Side-chain changes in a nanobody against ribosomal protein bL21

The target is large ribosomal subunit protein bL21 from a Candidatus Kuenenbacteria bacterium: MSKIAVVRTGGKQYVVKEKDTIKAEKLNLNVGDKLDLEVLMLGEEDGSKVEVGQPVLSTKSKAKVVEQGRAKKIRVVHYKNKTRQHKVYGHRQPFTKLEIESLG

The starting binder is a nanobody: QVQLQESGGGLVQSGGSLRLSCAASRNISSLVRVGWYRQAPGNQRELVASIILYDGALYVDSVKGRFTISRDIAENTVYLQMNSLNPEDTAVYYCKGVTARGRISYQYWGKGTQVTVSS

Predicted complex (target, then binder):
Amino acid sequence: MSKIAVVRTGGKQYVVKEKDTIKAEKLNLNVGDKLDLEVLMLGEEDGSKVEVGQPVLSTKSKAKVVEQGRAKKIRVVHYKNKTRQHKVYGHRQPFTKLEIESLG
Amino acid sequence: QVQLQESGGGLVQSGGSLRLSCAASRNISSLVRVGWYRQAPGNQRELVASIILYDGALYVDSVKGRFTISRDIAENTVYLQMNSLNPEDTAVYYCKGVTARGRISYQYWGKGTQVTVSS
Repeated sequence: MSKIAVVRTGGKQYVVKEKDTIKAEKLNLNVGDKLDLEVLMLGEEDGSKVEVGQPVLSTKSKAKVVEQGRAKKIRVVHYKNKTRQHKVYGHRQPFTKLEIESLG
Repeated sequence: QVQLQESGGGLVQSGGSLRLSCAASRNISSLVRVGWYRQAPGNQRELVASIILYDGALYVDSVKGRFTISRDIAENTVYLQMNSLNPEDTAVYYCKGVTARGRISYQYWGKGTQVTVSS
């Protein structure tokens, strides 16, 4: 079974293997830049050999920025009391796509 | 000590759906990992799906898009929604929970529930 990690960035956590990509909250980095991610857990995909941080492990996961972009438009719905009308507003959440180079 | 009890197995025709439940004797939020495994006759027990830490879901490729793992912390229960079942999904399904402190972990298994998918 392959190794997995749970990493944390931007207040969110992700279950990853080496070479996975994740869409994280926007980071002020350029495509090609490398960074460290906090590691909450290391283990095997099948659930064997688990190590859990308190709250993070001392090792770091290595990642590389592969894309800076914005998510697809989402609808924001507002209602008016009188007629139950709604308005839809577009919002595109900025993101940074990261490729996991090592788990920790 | 965590005790796990599966339910929801049974006989279903190909293309059908079942929902498995795994009730835990203790707070499931204390499990660093909880999930479903299955074993067909003559085969090794294999991972199907897991919830890891708070909200990480992991699926094997053969069930992606067809199975959904979820949990209800208030009910202390983990679910596996199985859709578009086919005969290859026939197996005993086991719930597994993992607790851990640092590098020390403990694994707890349920007794299993039979799922049979007829062609």

Residues are numbered sequentially along each chain, without an antibody numbering scheme. The site on the target combines strands, which carry Ile4, Val6, Gln13, Tyr14, Val15, Leu40 and Met41, with an acidic loop around Glu45 to Val52. All structures and outcomes here are computed, with effects judged from interface scores and none measured in the laboratory.

At the start, the binder's CDR2 residues Ile52 and Leu53 lie on the target's strands. The loop meets Val32 and Arg33 of CDR1, Tyr37 and Leu47 of the framework, and Gly102 and Arg103 of CDR3. Each round alters the template, meaning the best design so far, and is compared with it.

Round 1. What happens when Asp55Tyr and Gly56Asp are made together in CDR2?

Prediction: The pair scores far below the template. The original residues only graze the target, Asp55 at Gln13 and Gly56 at Gln13 and Val15. The variant has no reliable pose to inspect, and neither change can be blamed alone. Both are dropped.

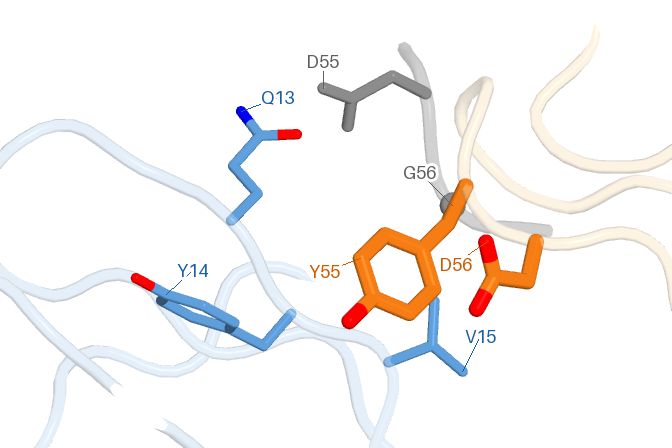
Asp55Tyr and Gly56Asp beside target Gln13, Tyr14 and Val15, with old side chains in gray, new ones in orange and target residues in blue. These views use one predicted model apiece and draw its polar contacts as dashes; the text follows the consensus of the predictions, so the two can differ.

Round 2. How does the binder fare with Leu53Phe in CDR2 and Arg103Asn in CDR3?

Prediction: Computed binding goes down sharply. In the template, Leu53 rests on the target's Val6, Leu40 and Met41, while Arg103 forms a salt bridge with its Glu51. A rigid ring may fit that patch poorly, and neutral asparagine cannot make a salt bridge. With no dependable pose, either explanation remains possible.

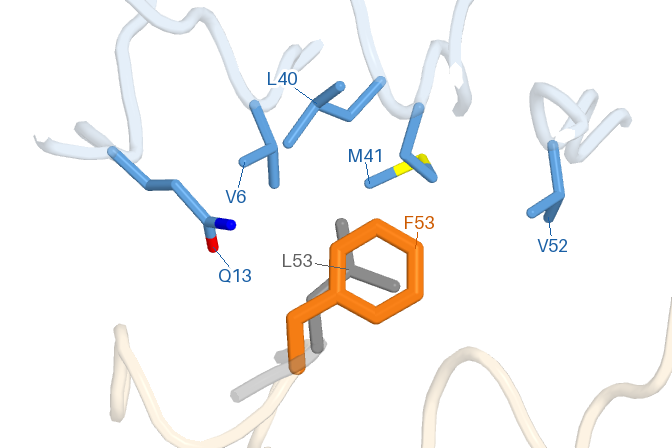
Leu53Phe near target Val6, Gln13, Leu40, Met41 and Val52.

Round 3. What does Arg33Trp do in CDR1?

Prediction: It ranks higher and becomes the template. Arginine hydrogen-bonds to the target backbone at Glu44 and Glu45 and touches Gly47. Tryptophan keeps the bond to Glu45 and lies against Glu45, Asp46 and Gly47, which suggests that a broad ring suits this loop better than a positive charge.

Other contacts shift too. The binder's Tyr54 gains target Leu40, and its Leu58 gains Ile4 and Val15. Meanwhile its Leu47 leaves target Glu45, and its Leu53 leaves Val6 and Leu40.

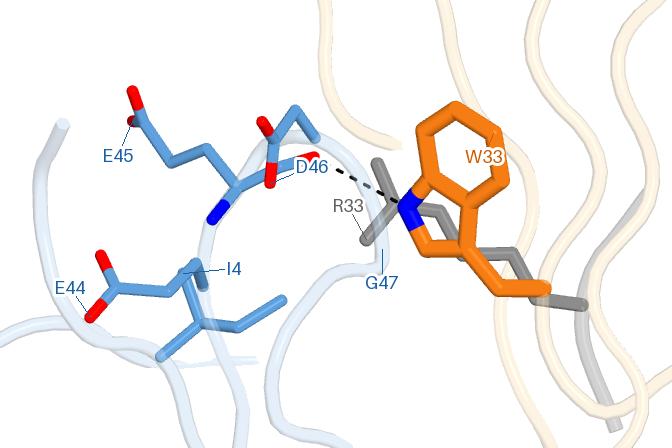
Arg33Trp with target Ile4 and Glu44 through Gly47.

Round 4. What is the effect of Gly56Asp on its own?

Prediction: The variant scores below the template. Aspartate presses against the target's Val15, which glycine only brushes, but the binder's Leu58 loses target Ile4. Placing a carboxylate against a nonpolar side chain probably costs more in lost hydration than the contact returns.

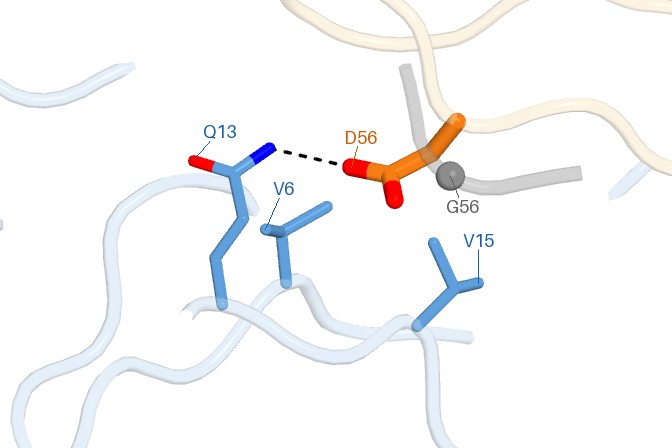
Gly56Asp near target Val6, Gln13 and Val15.

Round 5. How does Val98Tyr in CDR3 compare with the template?

Prediction: It ranks much lower. Valine sits against the target's Gly47, and the tyrosine variant finds no convincing pose. A contact with glycine brings a side chain close to the target's backbone, so there may be no room for a ring.

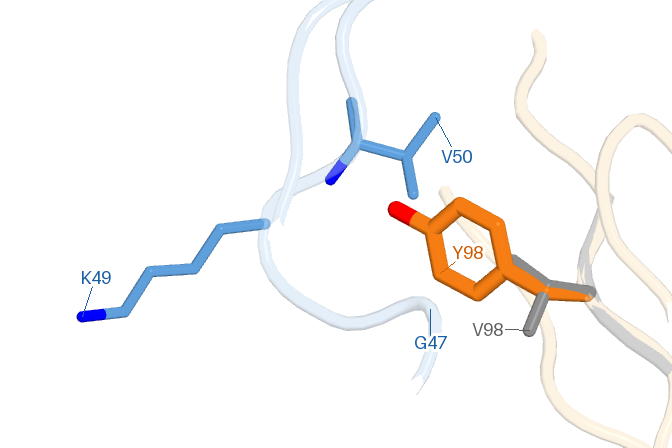
Val98Tyr laid onto the earlier design's pose, near target Gly47, Lys49 and Val50.

Round 6. What follows from Gly56Glu?

Prediction: This change is predicted to diminish binding. Glutamate makes the contact with target Val15 that glycine scarcely manages, just as aspartate does. Both acids fall short despite their different lengths, which points to charge as the likely difficulty.

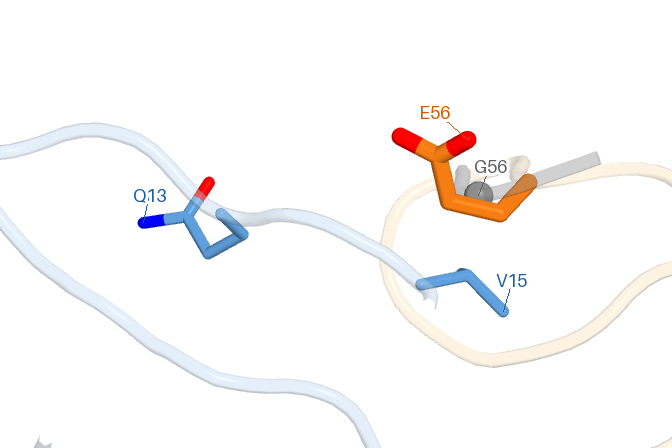
Gly56Glu beside target Gln13 and Val15.

Round 7. Where do Trp33Pro in CDR1 and Ala100Phe in CDR3 leave the design?

Prediction: It scores far below the template, and no pose can be trusted. Proline removes the ring that covers the target's Glu45 to Gly47 and bonds to the Glu45 backbone. Phenylalanine adds bulk where alanine already meets target Val50. Either could be harmful, and this round cannot separate them.

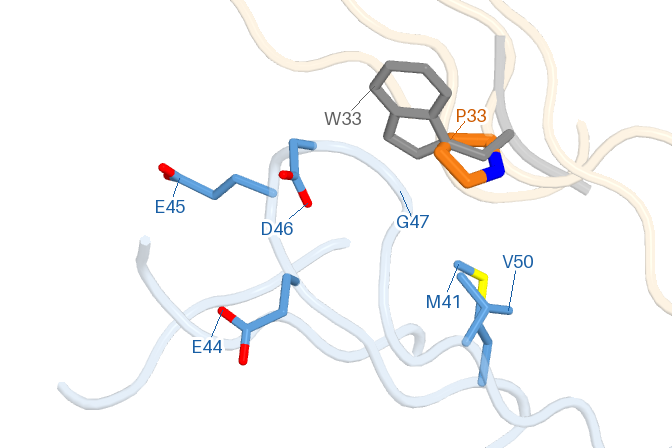
Trp33Pro laid onto the earlier design's pose, with target Met41, Glu44 through Gly47, and Val50.

Round 8. What comes of Leu58Tyr in CDR2?

Prediction: Computed binding goes down steeply. Leucine lies on the target's Ile4 and Val15, whereas tyrosine contacts Glu45 instead. The binder's Tyr54 also loses target Leu40, although its Leu53 regains Val6. Giving up the nonpolar contact on the strands is a plausible cause.

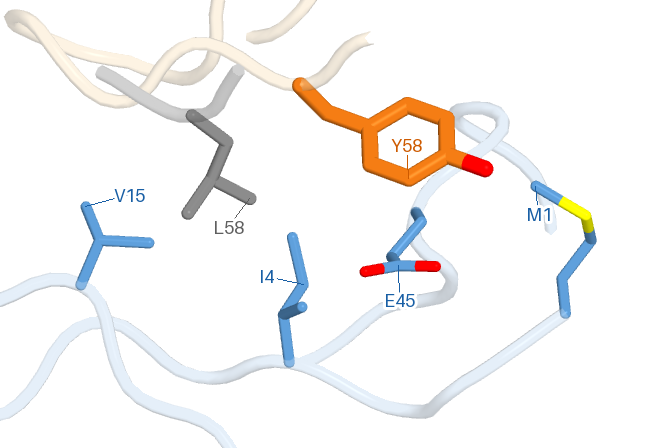
Leu58Tyr with target Met1, Ile4, Val15 and Glu45.

Round 9. What do the neighboring CDR2 changes Leu53Arg and Tyr54Leu do together?

Prediction: The pair ranks about level with the template, which is retained. Originally, Leu53 touches the target's Met41, and Tyr54 its Gln13 and Leu40. The variant adopts a different pose, with Arg53 hydrogen-bonded to the backbone of target Gly53 and Leu54 making no lasting contact. The tie therefore says little about whether arginine would suit the original patch.

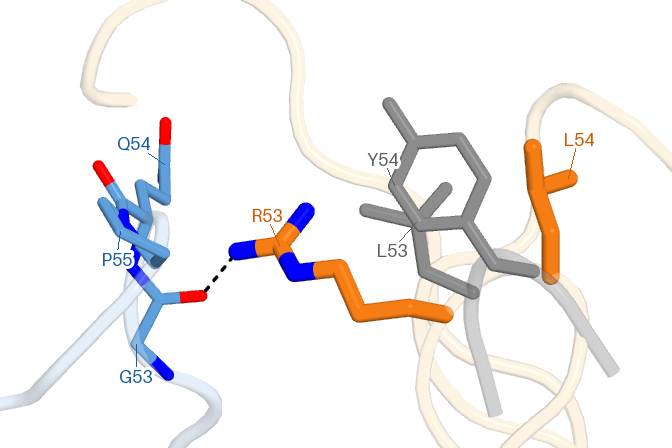
Leu53Arg and Tyr54Leu, with the old binder laid onto the new pose, near target Gly53, Gln54 and Pro55.

Round 10. How do Lys96Tyr and Gly102Arg, both in CDR3, affect the design?

Prediction: Together they are predicted to diminish binding greatly. Lys96 hydrogen-bonds to the backbone of target Asp46, and tyrosine keeps that bond while adding a backbone bond and packing at Gly47. Gly102 skims the target's Val50 to Val52, but arginine finds no steady partner.

The binder's Trp33 gains target Ile4 and Val50 but loses Asp46 and its bond to Glu45. Its Leu58 loses Ile4, and its Leu53 gains Val6. Disturbing the tryptophan may outweigh the new contacts, though which change does so is unclear.

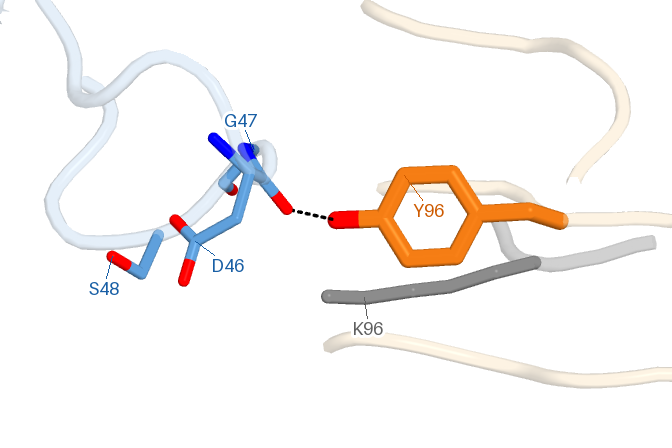
Lys96Tyr beside target Asp46, Gly47 and Ser48.

Round 11. What is the result of Gly56Leu?

Prediction: It scores above the template and replaces it. Where glycine hardly reaches the target's Val15, leucine nestles against Val6, Gln13, Tyr14 and Val15. Elsewhere, the binder's Leu53 gains target Val52 and its Ile52 loses Met41. Taken with the two acids, this suggests that position 56 has space for a side chain and favors a nonpolar one.

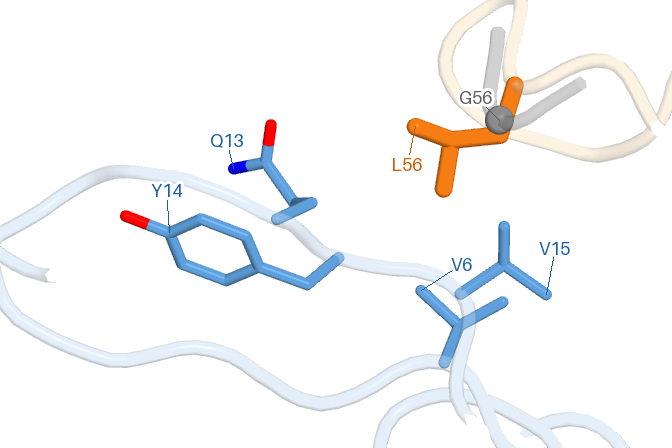
Gly56Leu with target Val6, Gln13, Tyr14 and Val15.

Round 12. How does Leu56Pro fare?

Prediction: The variant ranks far lower, with no credible pose. Proline lacks the reach that lets leucine span the target's Val6 and Gln13 to Val15. It is nonpolar, but it also restricts the backbone and may distort the CDR2 turn.

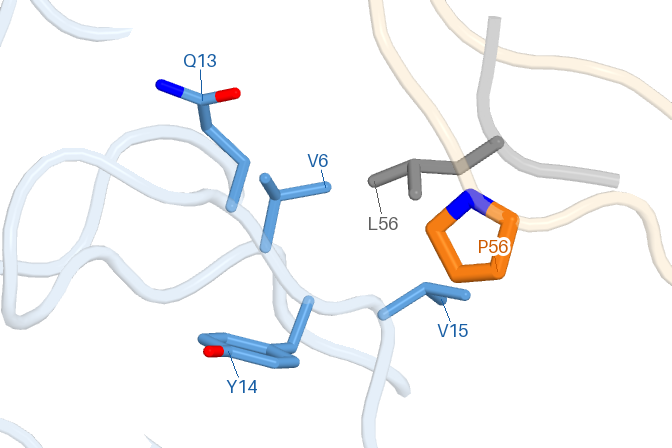
Leu56Pro laid onto the earlier design's pose, near target Val6, Gln13, Tyr14 and Val15.

Round 13. What difference does Ile52Leu make in CDR2?

Prediction: Computed binding goes up, and the change is carried forward. Isoleucine contacts the target's Val6 and Val15, while leucine contacts Val15 and Met41. The two are isomers, so shape is the likely reason: branching farther from the backbone may fit better now that the binder's Leu56 covers target Val6.

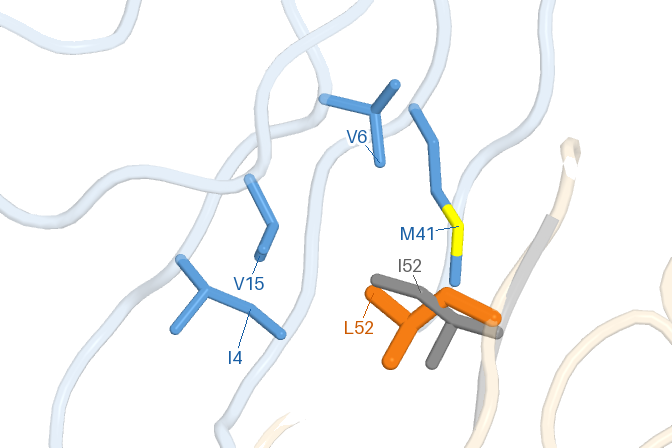
Ile52Leu among target Ile4, Val6, Val15 and Met41.

Round 14. What happens with Leu58Arg?

Prediction: Computed binding is essentially unchanged, so leucine stays. In this template it touches the target's Val15. Arginine keeps that contact, reaches Ile4 and forms a salt bridge with Glu45, and the binder's Ala100 gains target Val52. However, arginine also comes near the target's positive Lys17, and repulsion may cancel the gains. Unlike tyrosine, it remains on the strands, which may be why it is tolerated.

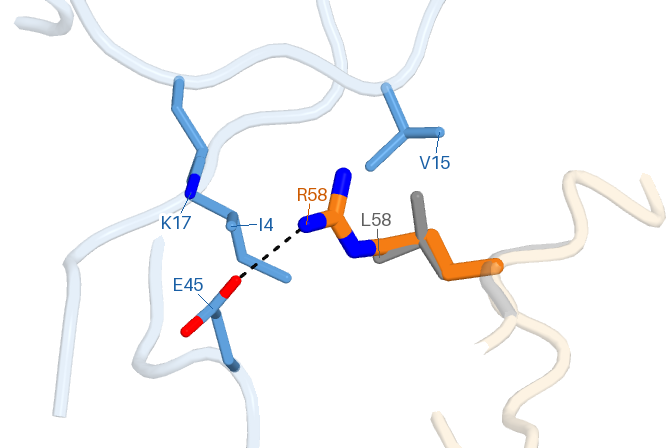
Leu58Arg with target Ile4, Val15, Lys17 and Glu45.

Round 15. What does Ala100Leu do in CDR3?

Prediction: It scores about the same as the template and is not kept. Leucine settles onto the target's Val50 and Val52, which alanine only skirts. In exchange, the binder's Tyr37 loses its hydrogen bond to the Asp46 backbone, and its Arg103 no longer packs against target Glu51. The gains and losses appear to balance.

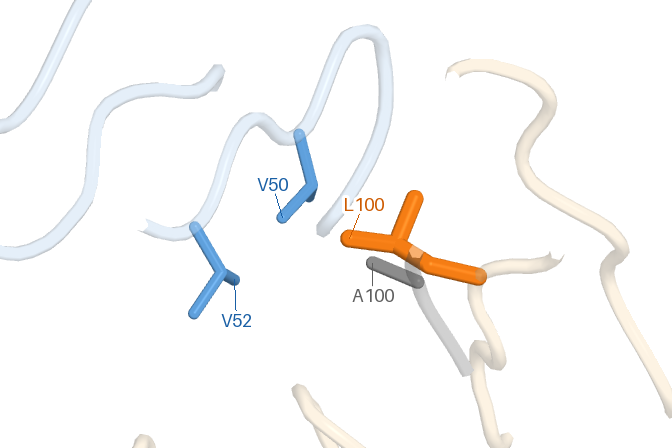
Ala100Leu beside target Val50 and Val52.

Round 16. Where does Val98Leu rank?

Prediction: It ranks lower than the template. Both side chains touch the target's Gly47 and Val50, but with leucine the binder's Trp33 loses its hydrogen bond to the backbone of target Glu45. Together with the tyrosine result, this suggests a tight space where extra bulk disturbs the fit.

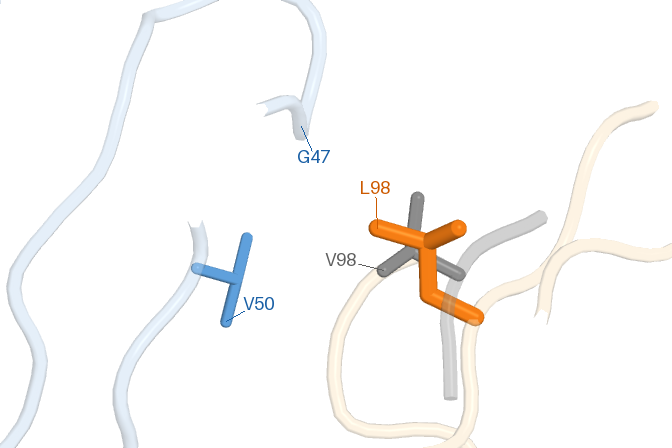
Val98Leu beside target Gly47 and Val50.

Round 17. What is the combined effect of Leu53Ile and Ala100Gly?

Prediction: The pair scores roughly even with the template, and neither change is adopted. Position 53 shifts from the target's Met41 and Val52 to its Val6, Leu40 and Met41. Glycine gives up alanine's faint contact with target Val50 and Val52. The binder's Tyr37 also loses its bond to Asp46, and its Leu52 loses Met41. A benefit and a cost may be offsetting each other, or both changes may be neutral.

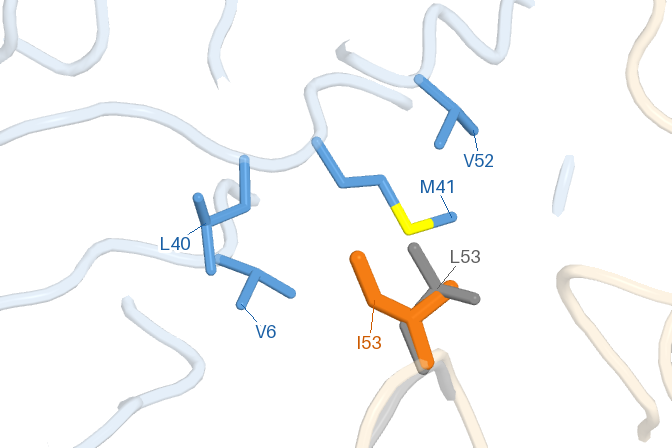
Leu53Ile with target Val6, Leu40, Met41 and Val52.

Round 18. What about Leu53Ile paired with Ala57Thr, also in CDR2?

Prediction: This pair is predicted to boost binding, and both changes enter the template. Isoleucine again trades the target's Val52 for Val6 and Leu40 while keeping Met41, this time with no accompanying losses at the binder's Tyr37 or Leu52. Threonine, like alanine, only brushes target Val15. The contacts hint at a better nonpolar fit at position 53, but neither change is tested alone, so the credit belongs to the pair.

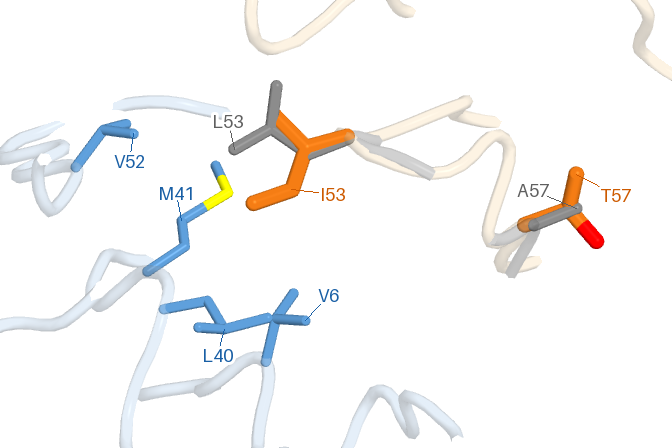
Leu53Ile and Ala57Thr, with target Val6, Leu40, Met41 and Val52.

Round 19. How does Ala100Ile compare?

Prediction: It ranks about even, and the template stands. Alanine lightly touches the target's Val50 and Val52, and isoleucine makes firmer contact with Val50. The binder's Arg103, however, loses both its packing and its salt bridge with target Glu51. As with leucine, contact added here seems to be paid for nearby.

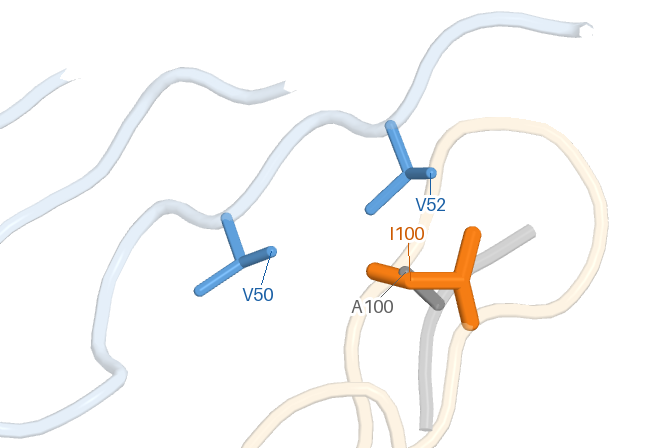
Ala100Ile near target Val50 and Val52.

The best design overall is the template from round 18, carrying Arg33Trp, Ile52Leu, Leu53Ile, Gly56Leu and Ala57Thr. It scores far above the starting nanobody, and its interface is predicted with confidence.

Its sequence is: QVQLQESGGGLVQSGGSLRLSCAASRNISSLVWVGWYRQAPGNQRELVASILIYDLTLYVDSVKGRFTISRDIAENTVYLQMNSLNPEDTAVYYCKGVTARGRISYQYWGKGTQVTVSS

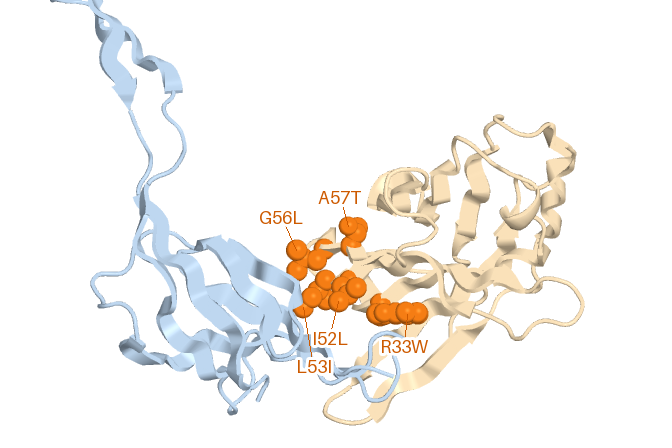
The whole final complex, with the target in pale blue, the binder in pale orange and the side chains that differ from the start as orange spheres.

On the target's strands, the predictions favor a cluster of aliphatic side chains from CDR2. The binder's Leu52 covers target Val15 and Met41, its Ile53 covers Val6, Leu40 and Met41, and its Leu56 spans Val6 and Gln13 to Val15. Binder Tyr54 adds contact with Gln13 and Leu40, and Thr57 is supported only in combination with Ile53. At position 58, leucine lies on target Ile4 and Val15, and arginine does about as well.

Along the target's acidic loop, the predictions favor close packing and hydrogen bonds to the backbone. The binder's Trp33 lies across the loop and bonds to Glu45, while its Tyr37 and Lys96 bond to Asp46. Its compact Val98 fits against target Gly47 and Val50, its Val32 meets Val52, and its Arg103 pairs with Glu51. Several of these residues are never varied alone, so their importance is inferred from contacts.

The predictions argue against an acid or proline at binder position 56, tyrosine at 58, and side chains larger than valine at 98, while a larger aliphatic residue at 100 brings no net gain. They favor filling open nonpolar surface on the strands in ways that leave the existing bonds to the loop intact.